Redesigning a nanobody against a bacterial stabilization protein, one variant at a time

The target is a stabilization protein from Hyphomicrobiales, and the sequence used here may be only one domain of it.

Target sequence: MRLRYQKRALKPIETALTFVAHRSPQGAAHIEASLSAAIGLISRHPHCGRKTPIPGVRRFYLTPYPYFFNYFAGEEEIVVQRFRHAARKPLSFEAR

The binder is a nanobody, a single antibody domain that usually grips its target with three loops, CDR1, CDR2 and CDR3.

Starting nanobody: EVQLVESGGGLVQAGGSLRLSCVASGITSLSRFMAWYRQPPGNERDWVATILNERTFYADSVKGRFTVSRDNAKNTLYLQMNSLEPEDTATYYCWDLLRNIWGQGTLVTVSS

The predicted pose of the binder on its target:
């Protein structure tokens, strides 16, 4: 199973981790480990994330941290598409 | 296939310095998000430092003594370790965060 990150996913990951690291370097490291564990899990179980309205696209929450990412679970690849703060509002603001 | 190989470990006296290297192969450039971890003998792996593009952050126990840097031309991540203490004794691992790939480790022993 190939793993790929869309360019749009990488910047939000960096921004979120940098923001947390400024306040708590160890806190950022914990989120890094959680993200990596989540990637390992979806590589073994591609459909474990919550369904979205878009076919093949699922959402994984990094509980207990307030972040999630969307990913495409294809036949031969996982594509990480979006990474966002869970409380981040709004979807309409993103469209802005 | 991406592989990470650490080197530069060894025996050093307390107060001394070492520079660890992590060479990546199978890619044209290092991953933008990488980290160093260490595993003291008989203990769990502990986070040491992370680099996100140009930004770095460190565990409190090493802040001010350790520095992460990279040389993209050599596909190499470095950990400069100064003012080493016996508590820094561990096997040191580099980690590609985005690919979730670990190196095999390099042993650092700091004697009193």

Every structure and every binding effect described here was computed; none was measured. Residues are numbered sequentially along each chain shown.

In the starting model, the nanobody lay mostly across helical parts of the target. From CDR1, Phe33 rested on the target's Ile13 and Glu14. CDR2 supplied much of the rest: Thr50 hydrogen-bonded to Glu32, Leu52 touched Leu17, Asn53 hydrogen-bonded to Glu14, Arg55 formed a salt bridge with Glu14, and Phe57 covered Ala21, Pro25 and Ala28. The framework residue Trp47 sat nearby on Pro25, Gln26 and Ala29. In CDR3, Trp95 and Leu97 leaned on Glu32, Asn100 hydrogen-bonded to Ser36, and Leu98 lay against Tyr5 and Leu10 while its backbone hydrogen-bonded to Tyr5. The surface is therefore mixed, with greasy patches broken up by the acidic Glu14 and Glu32.

The first variant carried two CDR2 mutations, Asn53 to Tyr and Arg55 to Asn. It ranked better than the start and became the current lead. Tyr53 still lay against the target's Glu14 but without the hydrogen bond Asn53 had made, while Asn55 replaced the arginine's salt bridge with a hydrogen bond to the same glutamate. Leu52 also reached Glu14. The broad tyrosine ring may cover this spot better, but the mutations came together, so neither can claim the gain.

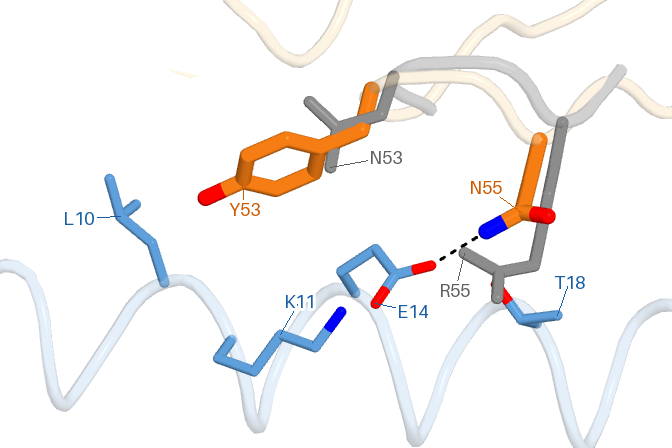
Asn53 to Tyr and Arg55 to Asn near target residues Glu14 and Thr18, with old side chains gray, new ones orange and the target's residues blue. Only one of the repeated predictions is pictured each time, with dashes for its possible hydrogen bonds; the text follows the consensus of the predictions, so the two can differ.

Next came Asn55 to Ser in CDR2 with Leu98 to Phe in CDR3. The calculation strongly disfavored this pair, and the current lead stayed. Ser55 lost the hydrogen bond to Glu14 and only grazed Thr18. Phe98 kept its contact with Leu10 but lost both the packing and the backbone hydrogen bond to Tyr5. The larger ring may have displaced the loop, though the serine could share the blame.

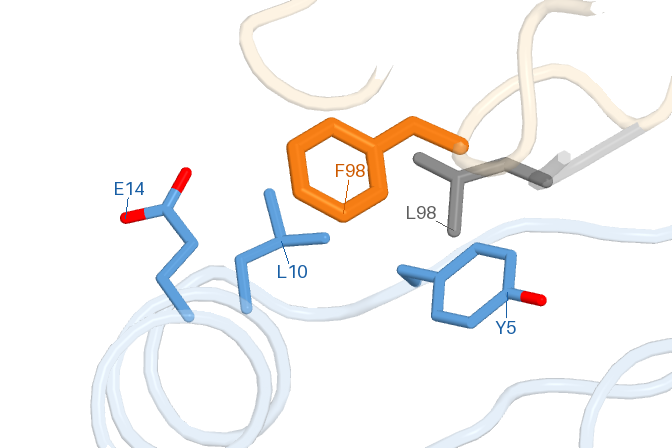
Leu98 to Phe beside target residues Tyr5 and Leu10.

A single CDR3 mutation followed, Leu97 to Ser. Against the current lead it was predicted to weaken binding by a large margin, and it was dropped. Leu97 had rested on the target's Glu32; Ser97 merely brushed Ser36, and Thr50 lost its packing on Glu32 as well. The shorter side chain probably could not fill the space leucine had occupied.

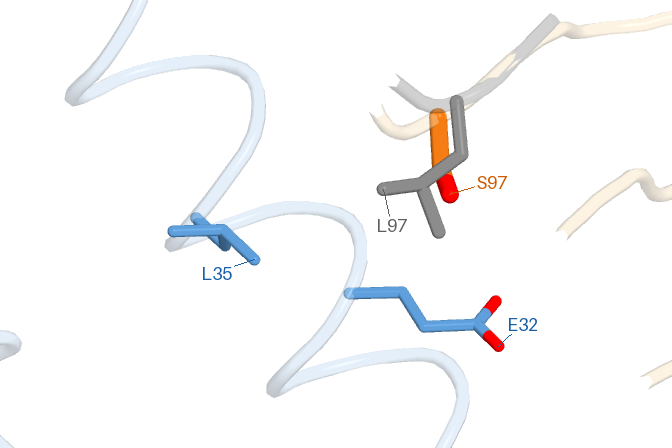
Leu97 to Ser near target residues Glu32 and Leu35.

The next variant paired Phe57 to Tyr with Leu97 to Asn. It ranked far worse, leaving the current lead in place. Phe57 had been covering Ala21, Pro25, Ala28 and part of Glu32, and Leu97 had been resting on Glu32. With both changed, the model gave no trustworthy placement of the nanobody. Each mutation adds polarity, which may suit these contacts poorly, but the pair cannot show which one mattered.

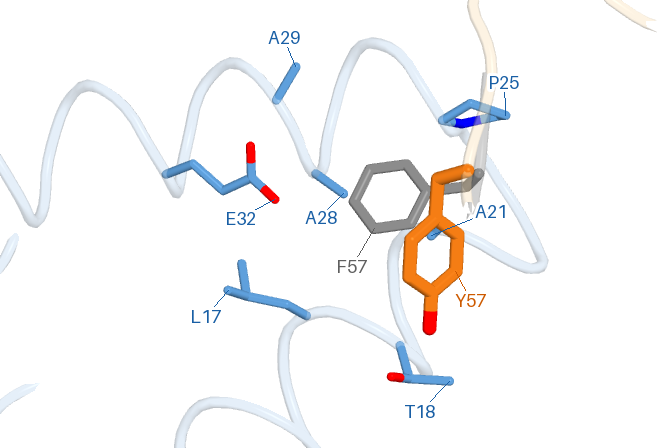
Phe57 to Tyr, laid onto the earlier design's pose, near target residues Ala21, Pro25 and Ala28.

Phe33 to Met was then combined with Leu97 to Arg. This variant too was computed to be far less favorable than the current lead, which was kept. Phe33 had sat on Ile13 and Glu14, and Leu97 on Glu32. An arginine near Glu32 might look attractive on charge alone, yet no reliable interface was predicted. Losing the aromatic ring at 33 may have hurt, but the effects cannot be separated.

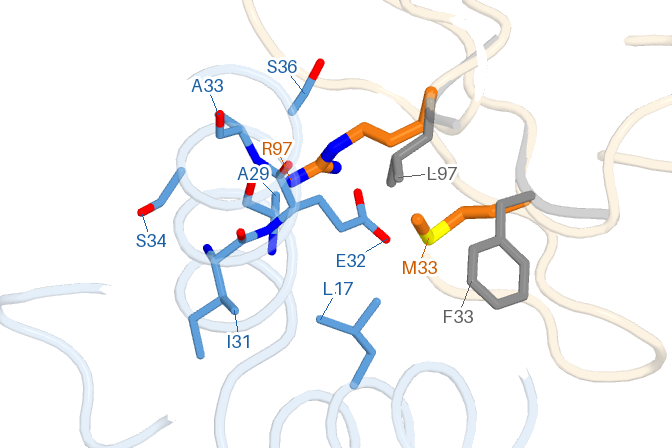
Phe33 to Met and Leu97 to Arg, laid onto the earlier design's pose, near target residues Leu17, Glu32 and Ser36.

Leu52 to Ile in CDR2 was tried together with Leu97 to Ser in CDR3. The modelled interaction got stronger, and this variant became the current lead. Ile52 kept the contacts with Glu14 and Leu17. Ser97 now hydrogen-bonded to Glu32, and its backbone hydrogen-bonded to Ser36. Phe33 gained Leu17 and Trp95 gained Ala33, although Thr50 gave up its hydrogen bond to Glu32 and Leu98 its contact with Leu10. Ser97 had fared badly beside Leu52, so its value seems to depend on its surroundings. Ile52 was not tested alone, and the contacts do not say why the pair worked.

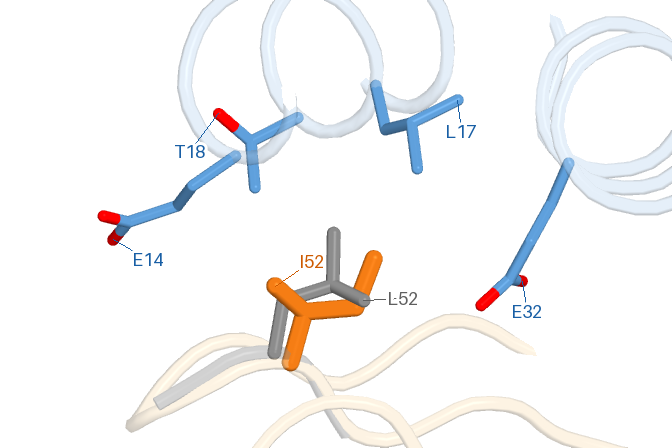
Leu52 to Ile near target residues Glu14 and Leu17.

Thr50 to Phe was a lone change in CDR2. It ranked far worse, and the current lead was unchanged. Thr50 was only grazing Glu32 at this stage, so few contacts were at stake. With phenylalanine there, the predicted interface was no longer dependable, perhaps because the ring was too bulky for the space.

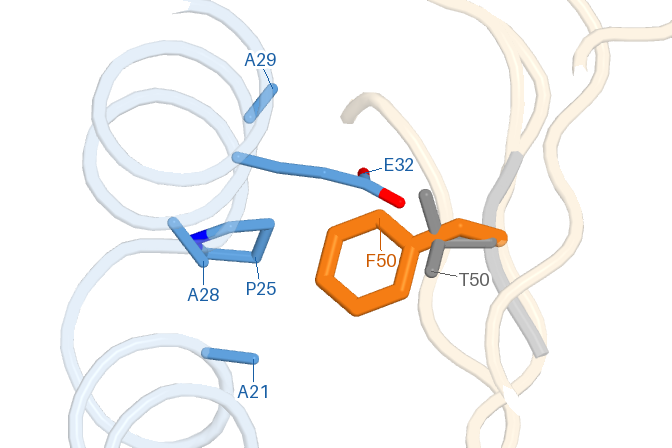
Thr50 to Phe near target residues Glu32 and Ala29.

Another variant joined Asn55 to Leu with Leu98 to Phe. It was strongly disfavored by the calculation and was not carried forward. In the current lead, Asn55 touched Thr18, and Leu98 held Tyr5 through both packing and its backbone hydrogen bond. No convincing arrangement survived the pair of changes. Phe98 had now failed with two different partners, which hints that its larger ring is a poor fit, without proving it.

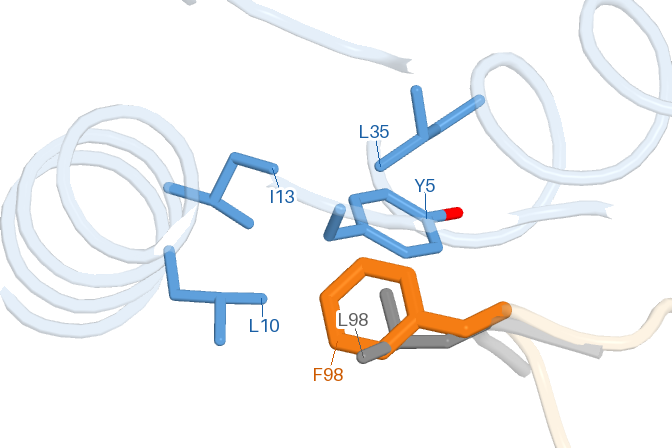
Leu98 to Phe near target residues Tyr5, Leu10 and Leu35.

In CDR3, Ser97 to Tyr was combined with Leu98 to Phe. Binding was predicted to weaken greatly, so the current lead stood. Ser97 had been bonding to Glu32 and, through its backbone, to Ser36, next to Leu98's hold on Tyr5. The model could not place the altered loop with confidence. Two large rings side by side may simply have been too much bulk.

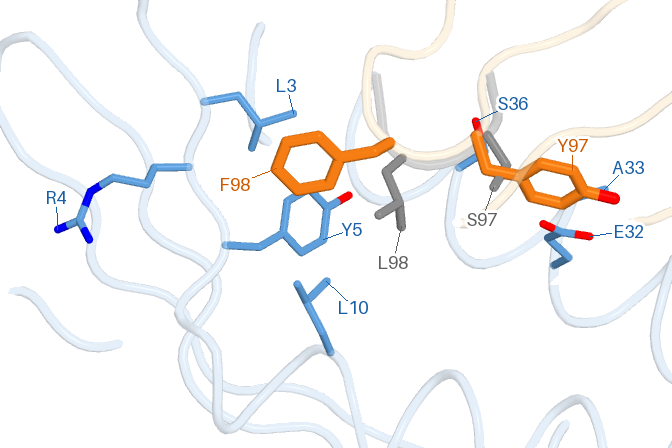
Ser97 to Tyr and Leu98 to Phe, laid onto the earlier design's pose, near target residues Tyr5, Glu32 and Ser36.

Phe57 to Met was tested by itself. The variant ranked far worse than the current lead and was set aside. Phe57 lay over Ala21, Pro25 and Ala28, a small, greasy patch. Methionine is greasy too, but it is flexible and has no ring, so the loss may reflect a need for a flat, rigid side chain here.

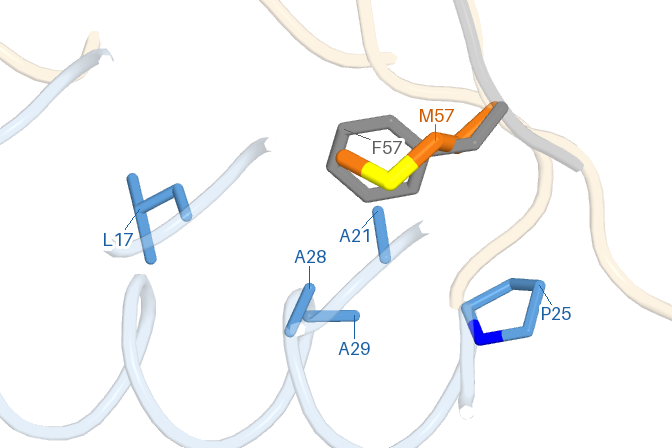
Phe57 to Met, laid onto the earlier design's pose, near target residues Ala21, Pro25 and Ala28.

Ser97 to Ala came with Leu98 to Pro. Here again the computed result was much less favorable, and the current lead remained. Alanine cannot make the side-chain hydrogen bond that Ser97 made to Glu32, and proline restricts the backbone where Leu98 had bonded to Tyr5. Either could explain why no firm binding pose emerged; the pair does not say which.

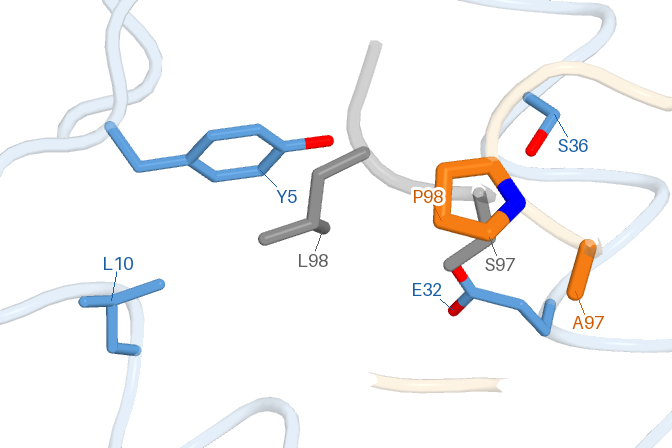
Ser97 to Ala and Leu98 to Pro near target residues Tyr5, Glu32 and Ser36.

Ile52 to Val shortens one CDR2 side chain slightly. The variant ranked far worse, and the current lead was retained. Ile52 had rested on Glu14 and Leu17, and valine may be too short to fill the same space. Even so, the contacts do not explain why so small a trim should leave the model without a credible interface.

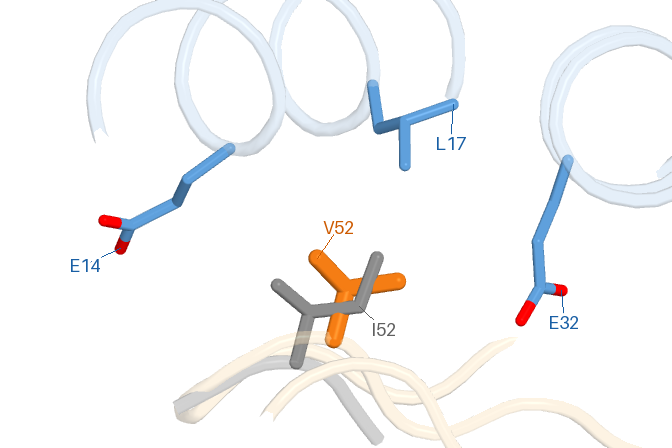
Ile52 to Val near target residues Glu14 and Leu17.

Tyr53 to Leu was paired with Phe57 to Met. This combination was heavily disfavored, and nothing changed in the current lead. Tyr53 had covered Glu14 and Phe57 its greasy patch; neither contact could be modelled reliably afterward. Since Met57 had already failed alone, it could account for the result, and little can be concluded about Leu53.

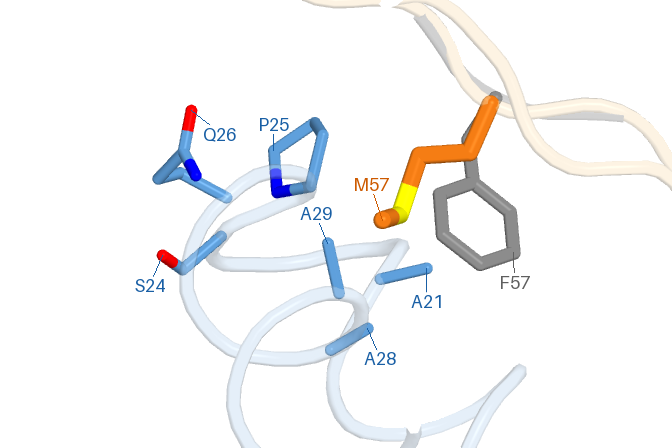
Phe57 to Met, laid onto the earlier design's pose, near target residues Ala21, Pro25 and Ala28.

Phe33 to Tyr adds a single hydroxyl group in CDR1. It was predicted to weaken binding severely, and the current lead held its place. Phe33 sat against Ile13, Glu14 and Leu17. The added polar group may be unwelcome beside the greasy isoleucine and leucine, and the model no longer offered a dependable pose.

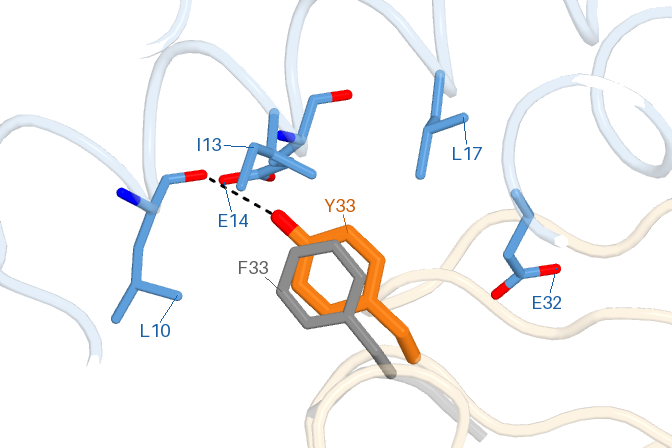
Phe33 to Tyr near target residues Ile13, Glu14 and Leu17.

Tyr53 to His and Asn100 to Ser were introduced together. The variant ranked worse, a plain drop rather than a collapse, and the current lead stayed. His53 still touched Glu14, the binder's Arg32 gained a salt bridge with that glutamate, and Ser100 bonded to both the side chain and the backbone of Ser36 while reaching Ile39. Asn55, however, lost Thr18. On contacts alone this looks like a fair trade, so they do not explain the drop.

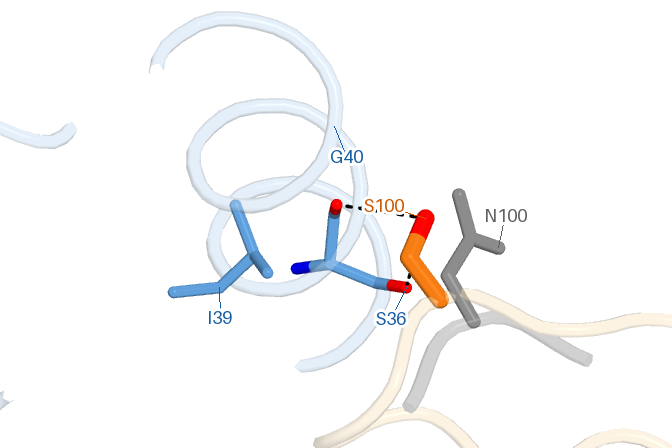
Asn100 to Ser near target residues Ser36 and Ile39.

Ser97 to His was tried alone. The modelled interaction became far weaker, and the mutation was not kept. Ser97 had been bonding to Glu32 and, through its backbone, to Ser36. Histidine can also form hydrogen bonds, so its greater size is the likelier problem; no trustworthy interface was predicted.

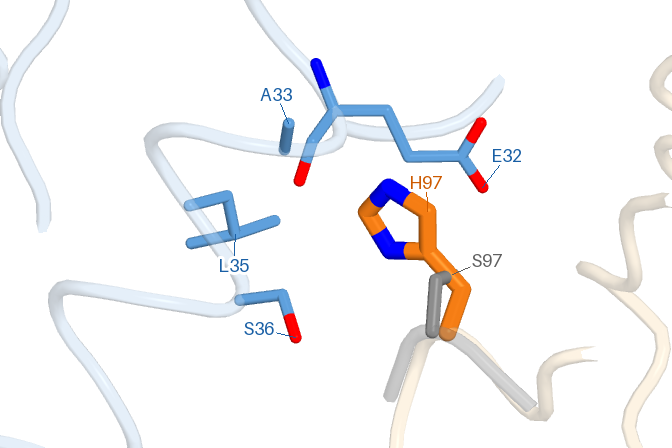
Ser97 to His, laid onto the earlier design's pose, near target residues Glu32 and Ser36.

Trp95 to Leu removed a large ring from CDR3. It ranked better and became the current lead. Trp95 had rested on Glu32, Ala33 and Ser36, whereas Leu95 only skimmed Ser36. In return, Thr50 recovered its hydrogen bond to Glu32, and Asn100 reached Gly40. The smaller side chain may have let its neighbors settle closer.

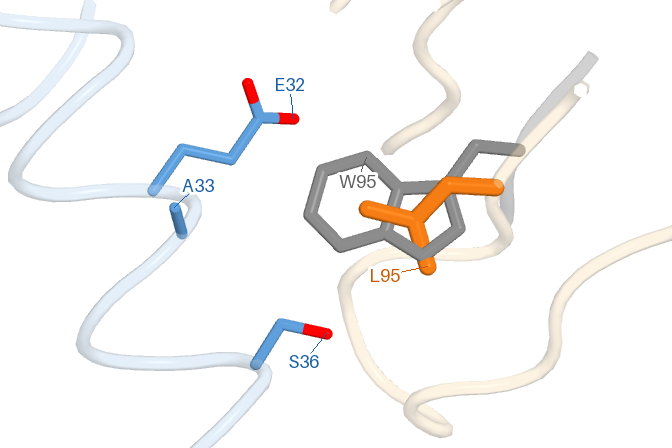
Trp95 to Leu near target residues Glu32, Ala33 and Ser36.

Arg99 to Leu, also in CDR3, ranked about the same, so the current lead was left as it was. Both side chains just skirted Leu3 and Ile39. With so little contact either way, even the loss of a positive charge made no clear difference.

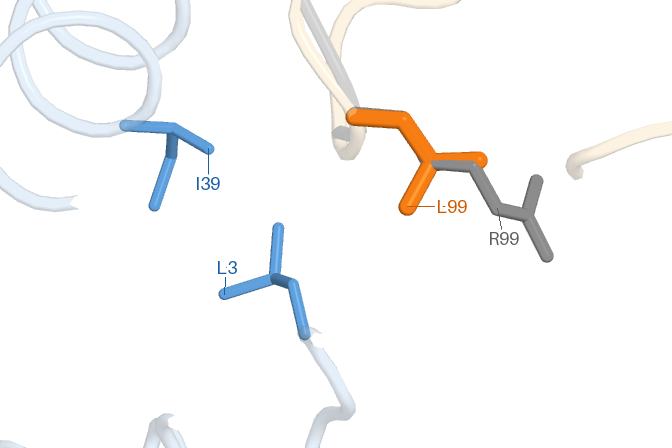
Arg99 to Leu near target residues Leu3 and Ile39.

Leu98 to Gly stripped away a whole side chain. It was computed to be far less favorable, and the current lead survived. Leu98 had packed on Tyr5 and bonded to it through the backbone. Glycine still has a backbone but no side chain to pack, and it makes the loop more flexible; either may explain why the pose became unreliable.

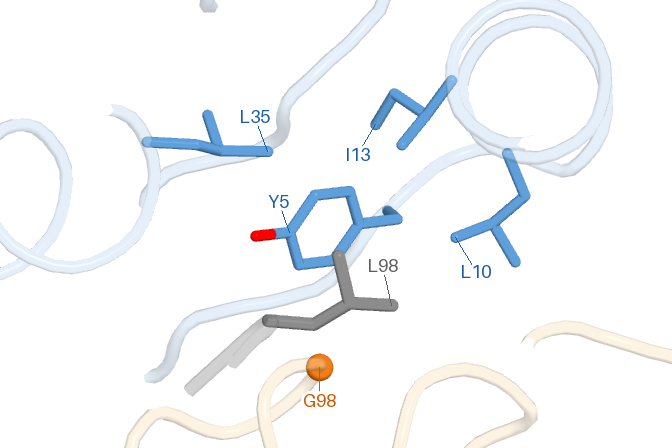
Leu98 to Gly near target residues Tyr5 and Leu10.

The best design overall was therefore the variant that added Leu95 to Tyr53, Asn55, Ile52 and Ser97. It ranked far better than the starting nanobody, and its interface was predicted with confidence.

Final nanobody: EVQLVESGGGLVQAGGSLRLSCVASGITSLSRFMAWYRQPPGNERDWVATIIYENTFYADSVKGRFTVSRDNAKNTLYLQMNSLEPEDTATYYCLDSLRNIWGQGTLVTVSS

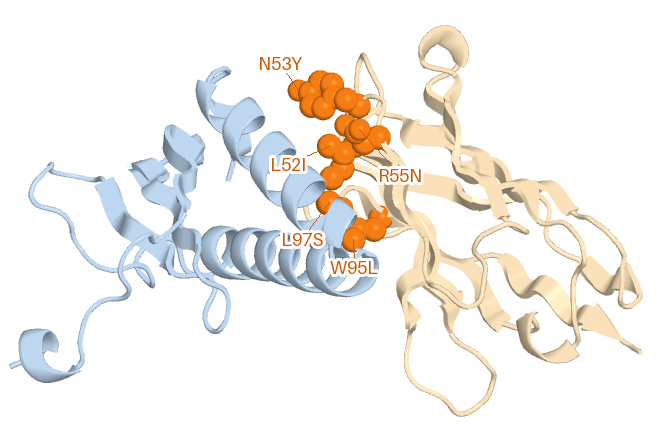
The whole final complex, with the target in pale blue, the binder in pale orange and the side chains that differ from the start as orange spheres.

What does this target want from a binder? The predictions favor greasy, well-shaped side chains over its helical surface. Phenylalanine is favored at 33, against Ile13, Glu14 and Leu17, and at 57, against Ala21, Pro25 and Ala28. Tyrosine at 33 and methionine at 57 each failed alone. Position 52 favors isoleucine over valine in the later design, and position 98 needs a real side chain beside Tyr5, with leucine the best found. Phenylalanine at 98 failed only in pairs, so the case against it is less certain.

Around Glu32, small polar residues did well. Thr50 and Ser97 can both hydrogen-bond to it, and a bulky replacement at either position was strongly disfavored. Serine at 97 still needs the right setting: it failed beside Leu52 and succeeded beside Ile52. Near Glu14, Tyr53 with Asn55 improved on the original pair, though their shares are unknown. Asn100 bonds to Ser36, and its one replacement was tested only alongside another mutation. Trp47 covers Pro25, Gln26 and Ala29 but was never varied.

The things to avoid are extra bulk at 50 and 97, polarity at 33, and loss of the ring at 57 or the side chain at 98. Bigger is not always better, since leucine beat tryptophan at 95. Position 99 appears tolerant, having accepted arginine or leucine about equally. These are patterns in predictions, and whether any of these nanobodies binds remains unknown.